Side-chain swaps in a minibinder for a bacterial DUF5655 protein

The surface covered by this binder is mostly a run of β-strands, bordered by a helix and a loop, with charged side chains scattered among hydrophobic ones. It belongs to a bacterial DUF5655 domain-containing protein, of which the sequence here may be one domain. All structures and binding effects described below are computed, and none is measured.

Target sequence: MRSIVEYLERVQILIKELSRVEIERYEEQVLSEERGNLRIRLRFFDNSLLEISEAIHIMKETFTWLSYRYHYQNPDGSIIFRYDNTPHHPDVDTYPDHKHVGESVINAARPGIEKVLSEVKEHIKSKG

The 94-residue starting binder: GERVFKRTFLKDLVEKIKESGDPALAKKLLNYIADDDEDSAMIAANIAVTLVDVKEKLGEEKLKEVVKEVLKERSEEVREYVKEKLKQNGFDLD

Predicted structure:
Amino acid sequence: MRSIVEYLERVQILIKELSRVEIERYEEQVLSEERGNLRIRLRFFDNSLLEISEAIHIMKETFTWLSYRYHYQNPDGSIIFRYDNTPHHPDVDTYPDHKHVGESVINAARPGIEKVLSEVKEHIKSKG
Amino acid sequence: GERVFKRTFLKDLVEKIKESGDPALAKKLLNYIADDDEDSAMIAANIAVTLVDVKEKLGEEKLKEVVKEVLKERSEEVREYVKEKLKQNGFDLD
């Protein structure tokens, strides 16, 4: 994968293959062949919400996620989990990468969009 | 519900910023990326990361002026988040 547009197309495939989800927002900003931003908001059939934000830089064919946020919440707005790389938690082993689970912060590398979608699906299944 | 797929190509604006060094164009880029109807943390992350890419083209002092102007109407929480994110990505706003 050599360009931001190629990456963005692959993400669109992942999202378009989802069932029983409303896409409330899907915005892409292409700054060059090597730089782009992505913002997605998905409402699942149980009214839970997933927000995906990424800022990507391709350097020498290597992808760097300069910023990402994968935030999943209940219909009332309370957090279920969030992965991000804000530098607010220097005590985790994966710093700056980390995961919020409810009000706790734990070690986590960046999972990527596909794994986050799988985690959301597993959460929804566990309620039924 | 409504499906909205939107791809915006900003290469020409980025090239104009590079050629002119015009801080008004840089402000336009940053405001276009920032969306007022989103969580302030997500908006701030998108602003912060995009600024690192423009730093080499605009010059550090002009970029500081643009960032401060874009952030002047935002909360202290957003301003601190943007400052920290820029520092993480090699740009010290102070």
């Amino acid at each position: 994968m050599r360009s931001i547009v190629e990456y963005l197309e692959r993400v669109q495939i992942l999202i378009k293959e989802l069932s029983r989800v409303e896409i409330e927002r899907y915005e892409e900003q292409v700054l060059s062949e090597e730089r782009g931003n992505l913002r997605i908001r998905l409402r699942f059939f149980d009214n839970s919400l997933l927000e995906i934000s990424e800022a990507i830089h391709i350097m020498k064919e290597t992808f760097t996620w300069l910023s990402y946020r994968y935030h999943y919440q209940n219909p009332d707005g309370s957090i279920i989990f969030r992965y991000d790389n804000t530098p607010h938690h220097p005590d985790v082993d994966t710093y700056p990468d980390h995961k919020h689970v409810g009000e706790s912060v734990i070690n986590a590398a960046r999972p990527g969009i596909e794994k986050v979608l799988s985690e959301v699906k597993e959460h929804i299944k566990s309620k039924g | 519900g409504e499906r909205v797929f939107k791809r915006t190509f900003l290469k020409d604006l980025v090239e104009k910023i590079k050629e002119s060094g015009d801080p008004a164009l840089a402000k336009k880029l940053l405001n276009y990326i920032a969306d007022d109807d989103e969580d302030s943390a997500m908006i701030a992350a998108n602003i912060a990361v995009t600024l690192v890419d423009v730093k080499e083209k605009l010059g550090e002092e002009k970029l500081k002026e643009v960032v401060k102007e874009v952030l002047k109407e935002r909360s202290e929480e957003v301003r601190e988040y943007v400052k920290e994110k820029l520092k993480q990505n090699g740009f010290d706003l102070d």

At the start, the binder's first strand pairs with the target's backbone at Tyr26, Glu28 and Val30. A binder loop, Asp35 to Asp39, faces the target's Arg25, Arg39 and Arg69, and the binder's third and fifth helices cover the rest of the site. Each mutant is made from the best design so far and compared with it.

The first mutant, E2Q+V14A, is predicted to be detrimental. The binder's Glu2 has no steady target contact, and its Val14 only grazes the target's Leu31. The mutant cannot be placed on the target with confidence, and such sparse contacts do not explain why. The starting design stays.

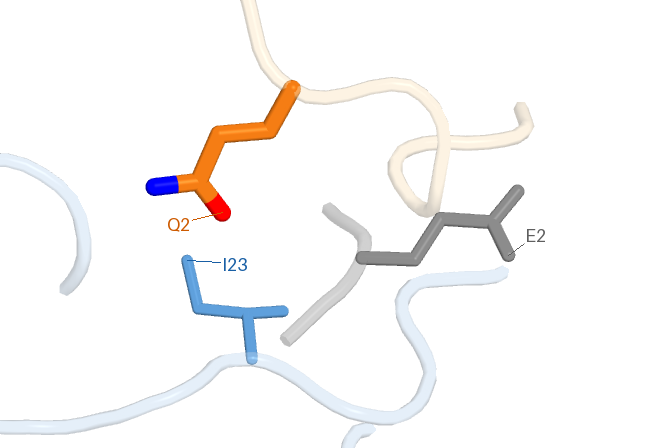
E2Q near the target's Ile23, with the mutant laid onto the earlier pose, the old side chain gray, the new one orange and target residues blue. These views use one predicted model apiece and draw its polar contacts as dashes; the description keeps to bonds found in a majority of the models.

Judged against the starting design, F9N+K11S confers improved predicted binding. In the binder's first strand, Asn9 gives up most of the packing that Phe9 had against the target's Val30. Just beyond it, Ser11 makes a backbone hydrogen bond to Val30, which Lys11 only brushed. Extending the backbone pairing may outweigh the lost packing and two polar links lost elsewhere, though neither swap is tested alone. Both are carried forward.

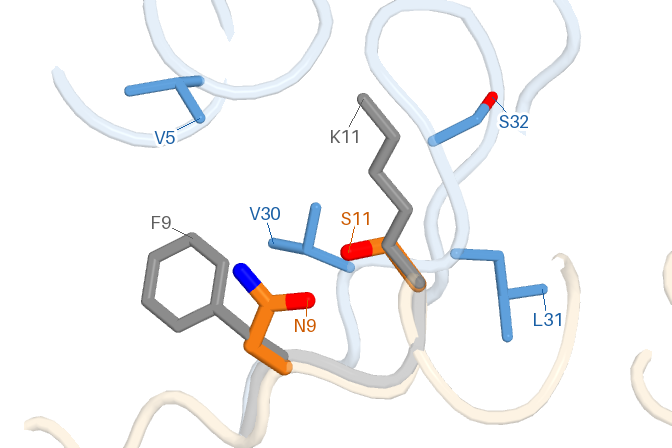
F9N and K11S beside the target's Val5, Val30, Leu31 and Ser32.

D39S, compared with the best design so far, produces tighter modelled binding. The binder's Asp39 formed a salt bridge with the target's Arg69, whereas Ser39 rests against the target's Arg39. In the starting complex the aspartate also lay near the target's Glu51, so a small neutral residue may suit this patch of mixed charge better. Ser39 is kept.

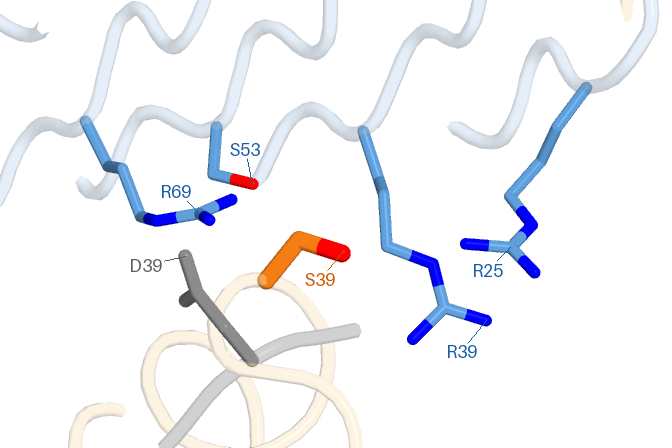
D39S with the target's Arg25, Arg39, Ser53 and Arg69, the old binder laid onto the new pose.

With R7L+K85F in place, the binder is predicted to underperform the best design so far. Its Arg7 formed salt bridges with the target's Glu9 and Glu28 and packed against Val30; Leu7 retains only packing on Glu28. In the binder's fifth helix, Phe85 settles on the target's Leu66, which Lys85 hardly reached. Leaving two glutamates without their positive partner is a plausible cost, but the swaps are not separated. Both are dropped.

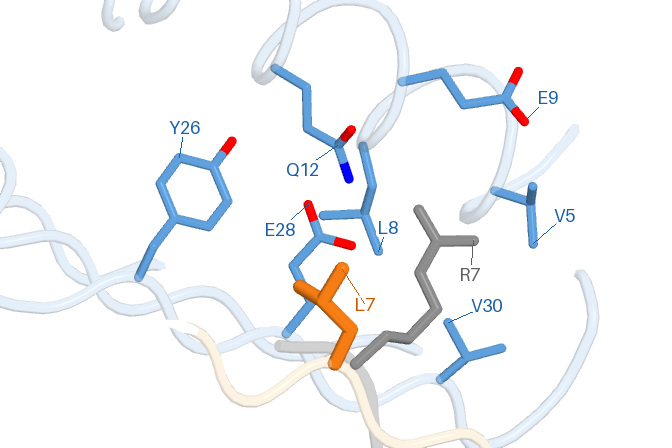
R7L among the target's Glu9, Tyr26, Glu28 and Val30.

Upon D37A+I43L, the complex is predicted to form far less readily. Alanine has no charge with which to keep the salt bridge from the binder's Asp37 to the target's Arg25. In the third helix, Ile43 lay against the target's Arg39, but Leu43 finds no steady partner. Either loss could matter, and a new bridge from the binder's Glu38 to the target's Arg41 does not make up for them. The mutant is discarded.

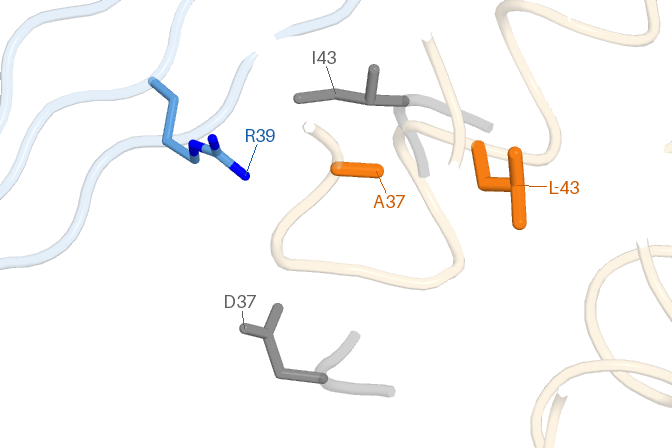
D37A and I43L near the target's Arg39, the old binder laid onto the new pose.

For Y32W+N46H, predicted binding worsens. The binder's Trp32 packs against the target's Gln29 more than Tyr32 did. In the third helix, His46 preserves the hydrogen bond that Asn46 made to the target's Asn37, but packs on that residue instead of Ala55. These modest changes do not clearly account for the decline, and neither swap is kept.

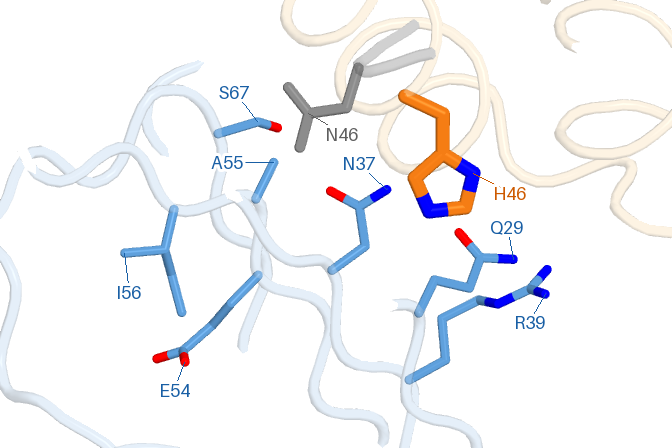
N46H with the target's Asn37, Ala55 and Ile56.

The D53I+Y81W mutant is also computed to be detrimental. The binder's Ile53 still lies against the target's Arg35 but cannot form the salt bridge that Asp53 did. The larger Trp81 contacts the target's His88, where Tyr81 rested on Thr86, and the binder's Asn46 loses its hydrogen bond to the target's Asn37. Trading polar links for nonpolar contact seems unprofitable here, and the pair is set aside.

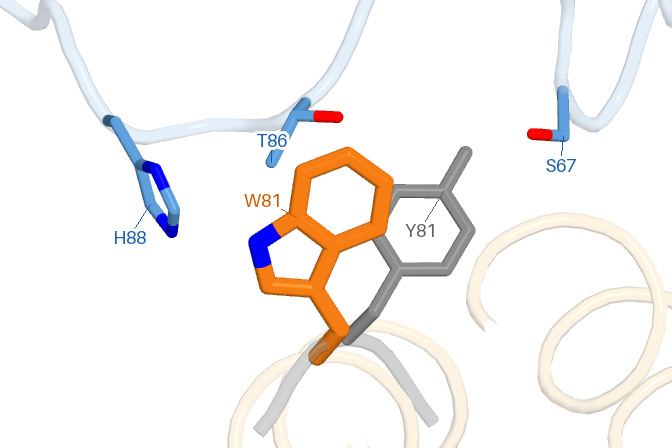
Y81W beside the target's Ser67, Thr86 and His88.

Judged against the best design so far, F5I confers diminished predicted binding. The ring of the binder's Phe5 spans the target's Gln12 and Lys16, on a helix, and Ile23 and Tyr26, on a strand. Ile5 reaches only Gln12 and Tyr26. As this is a single swap, it suggests that hydrophobicity alone is not enough and that the side chain must fill the space between helix and strand. Phe5 stays.

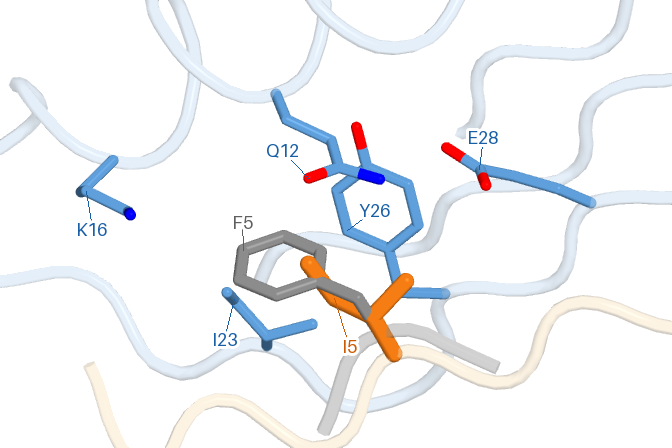
F5I among the target's Gln12, Lys16, Ile23 and Tyr26.

N9D+N46K produces roughly equivalent modelled binding. The binder's Asp9, like Asn9, scarcely meets the target's Val30. Lys46 packs against the target's Asn37, giving up the hydrogen bond to it and the contact with Ala55. Elsewhere, the binder's Asp36 gains a salt bridge to the target's Arg25, though it also nears Glu27. Gains and losses may cancel, and the best design so far is unchanged.

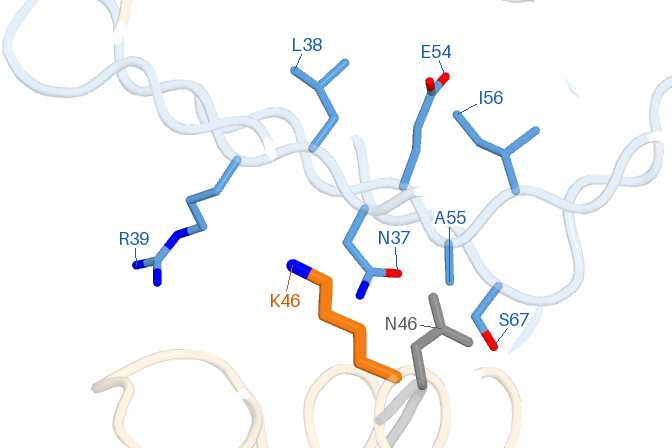
N46K with the target's Asn37, Arg39 and Ala55.

With E38P in place, the binder is predicted to outperform the best design so far. Pro38 keeps the packing that Glu38 had against the target's Arg69 but forfeits the salt bridge. Meanwhile the binder's Asp36 pairs with the target's Arg25, its Ile43 backbone bonds to Asn37, and its Asn9 packs on Val30. Proline restricts the backbone, so the benefit may come from a loop conformation that positions its neighbors better. The swap is carried forward.

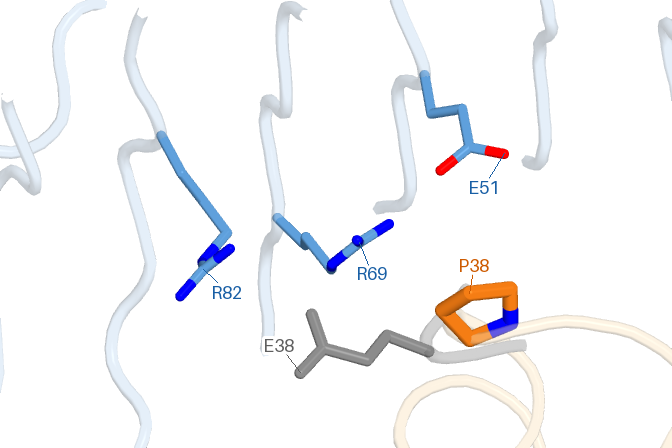
E38P near the target's Glu51, Arg69 and Arg82.

Upon D37Q, the complex is expected to form less readily. The binder's Asp37 by now bridges to both Arg25 and Arg39 of the target, while the neutral Gln37 only skims Gln29, Asn37 and Arg39. Nearby, the binder's Ser39 loses a hydrogen bond to the target's Ser53. Together with the earlier mutant containing alanine here, this points to a need for negative charge among the arginines. Asp37 is retained.

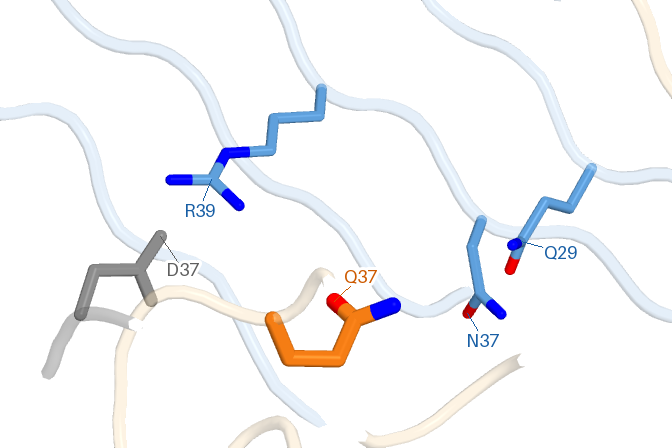
D37Q with the target's Gln29, Asn37 and Arg39, the old binder laid onto the new pose.

In the case of L29A+K85Y, predicted binding worsens sharply. The binder's Leu29 had only a glancing contact with the target's Leu31, and Ala29 has no steady one. Tyr85 packs against the target's Ala55, Leu66 and Ser67, replacing a hydrogen bond from Lys85 to the Leu66 backbone. The binder's Asp36 also loses both its salt bridges. Shortening Leu29 may unsettle the binder's own core, or the ring may fit poorly; the paired swaps leave this open, and both are dropped.

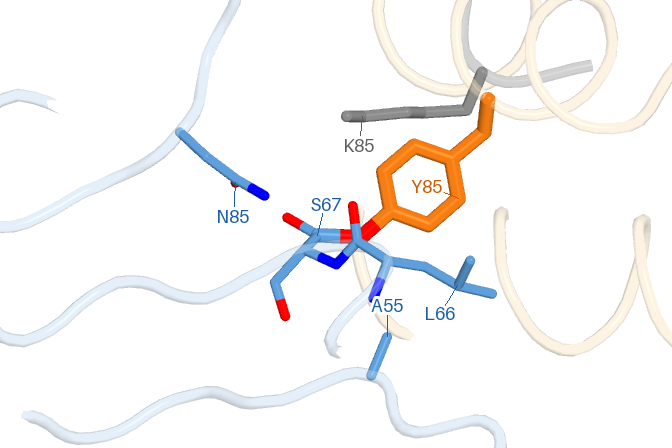
K85Y against the target's Ala55, Leu66, Ser67 and Asn85.

The F5Y+N46V mutant is predicted to be strongly detrimental. The binder's Tyr5 hydrogen-bonds to the target's Gln12 and Glu28 but leaves Lys16 and Ile23. At this stage the binder's Asn46 bonds to the target's Arg35 and Asn37 and to the backbone of Gly36 and Ile56. Valine has no polar side-chain atoms for this network and makes no steady contact. The whole pose shifts, perhaps because two anchors are disturbed at once, and the mutant is discarded.

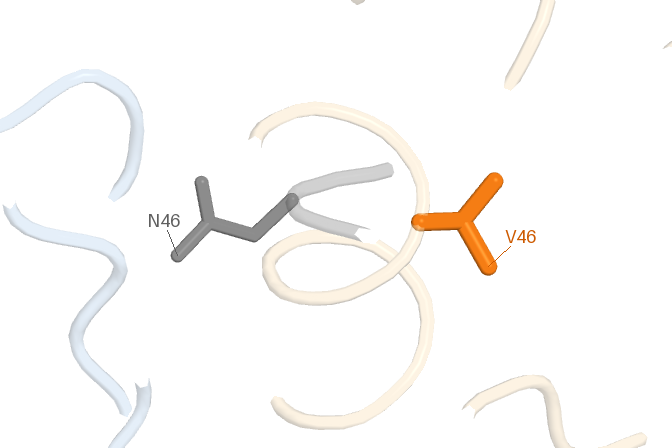
N46V, with the old binder laid onto the new pose and no target residue close enough to draw.

Judged against the best design so far, I43L alone confers diminished predicted binding. The binder's Ile43 packs on the target's Asn37 and Arg39, with a backbone hydrogen bond to Asn37. Leu43 again has no steady contact, and the binder's Asp36 loses its salt bridges. The two residues are isomers, so shape is the likely cause: isoleucine branches closer to the backbone. Ile43 stays.

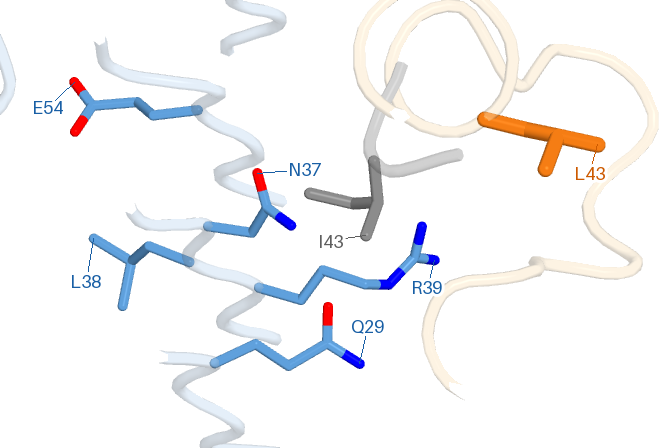
I43L near the target's Gln29, Asn37, Arg39 and Glu54.

P38D+M42P produces tighter modelled binding. The binder's Asp38 restores a salt bridge to the target's Arg69. Where Met42 lay across the target's Ser67, Tyr68 and Arg69, the compact Pro42 packs on Ser53 and Arg69 and has a backbone hydrogen bond to Ser67. The binder's Asp37 adds a bridge to the target's Arg41, despite approaching Glu51. Proline near the start of the third helix may brace the loop as Pro38 perhaps did, while freeing that position for a charge. The credit cannot be divided, and both swaps are kept.

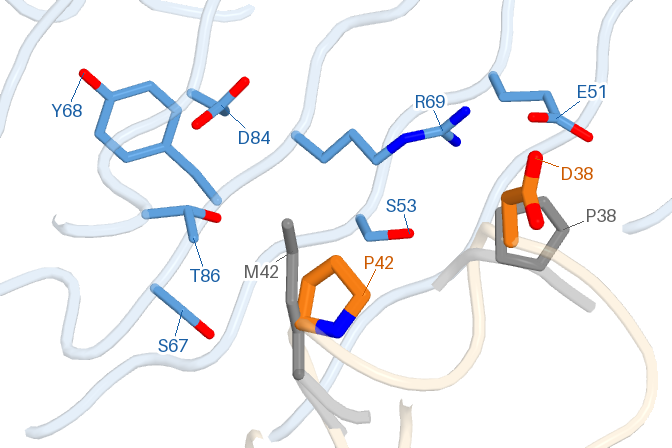
P38D and M42P with the target's Ser53, Ser67, Tyr68 and Arg69.

With Y32M+Y81H in place, the binder is predicted to roughly match the best design so far. Its Met32 keeps the hydrogen bond to the target's Gln29, as befits a bond made through the backbone. His81 hydrogen-bonds to the target's Ser67 and Thr86, against which Tyr81 packed, while the binder's Asp37 loses its bridge to Arg25. The changes appear tolerated but bring no net gain, so they are not adopted.

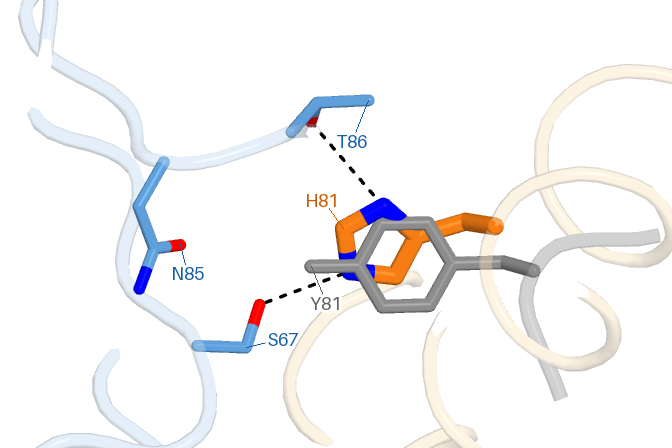
Y81H beside the target's Ser67, Asn85 and Thr86.

Upon S11F+S39K, the complex is predicted to form less readily. The binder's Phe11 keeps the backbone bond to the target's Val30 and adds contact with Ser32. Its Ser39 had hydrogen bonds to the target's Arg25, Arg39 and Ser53; Lys39 exchanges these for a salt bridge to Glu51 and sits close to the positive Arg69. As with aspartate earlier, a charge here seems to meet repulsion along with attraction, though Phe11 may share the blame. Neither swap is kept.

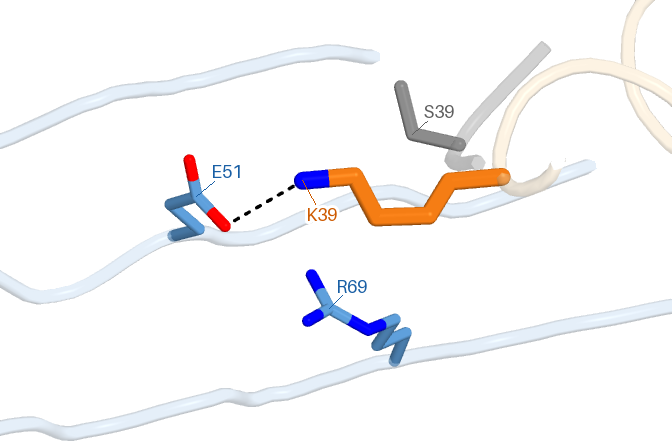
S39K between the target's Glu51 and Arg69, the old binder laid onto the new pose.

The best design overall is therefore the one obtained with P38D+M42P. It differs from the start by F9N+K11S+E38D+D39S+M42P, and is predicted to bind far better, with a confidently modelled interface.

Final sequence: GERVFKRTNLSDLVEKIKESGDPALAKKLLNYIADDDDSSAPIAANIAVTLVDVKEKLGEEKLKEVVKEVLKERSEEVREYVKEKLKQNGFDLD

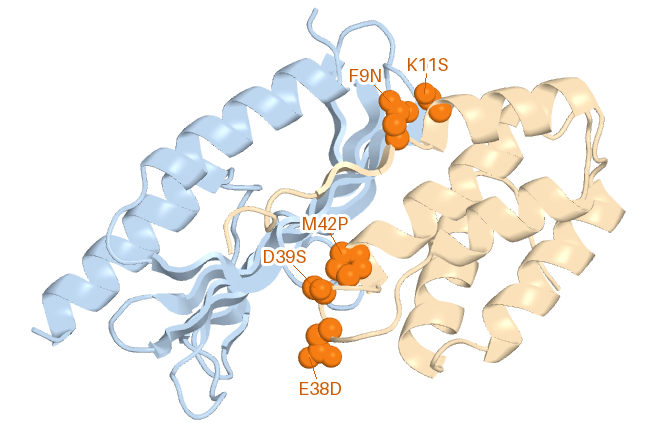
The final complex, with the target pale blue, the binder pale orange and the side chains that differ from the start as orange spheres.

Against this target, the predictions favor backbone pairing from binder residues 6 to 11 along the target's Tyr26, Glu28 and Val30. Beside that strand, the binder's Phe5 should fill the space between helix and sheet, and its Arg7 should face Glu9 and Glu28. The target's Arg25, Arg39, Arg41 and Arg69 call for an acidic loop, here aspartates at binder positions 36 to 38, followed by a small, neutral hydrogen-bonding residue at 39. In the binder's third helix, the favored set is a compact proline at 42, isoleucine at 43, asparagine at 46 for the polar network around the target's Asn37, and aspartate at 53 opposite Arg35. Lysine at 46 was tolerated in one pair.

The clearest things to avoid, because they are tested singly, are isoleucine at binder position 5, leucine at 43, neutralizing Asp37 and keeping a negative charge at 39. On the weaker evidence of paired swaps, the predictions also disfavor lysine at 39, nonpolar residues at 7, 46 and 53, tryptophan at 32 or 81, and aromatic rings at 85.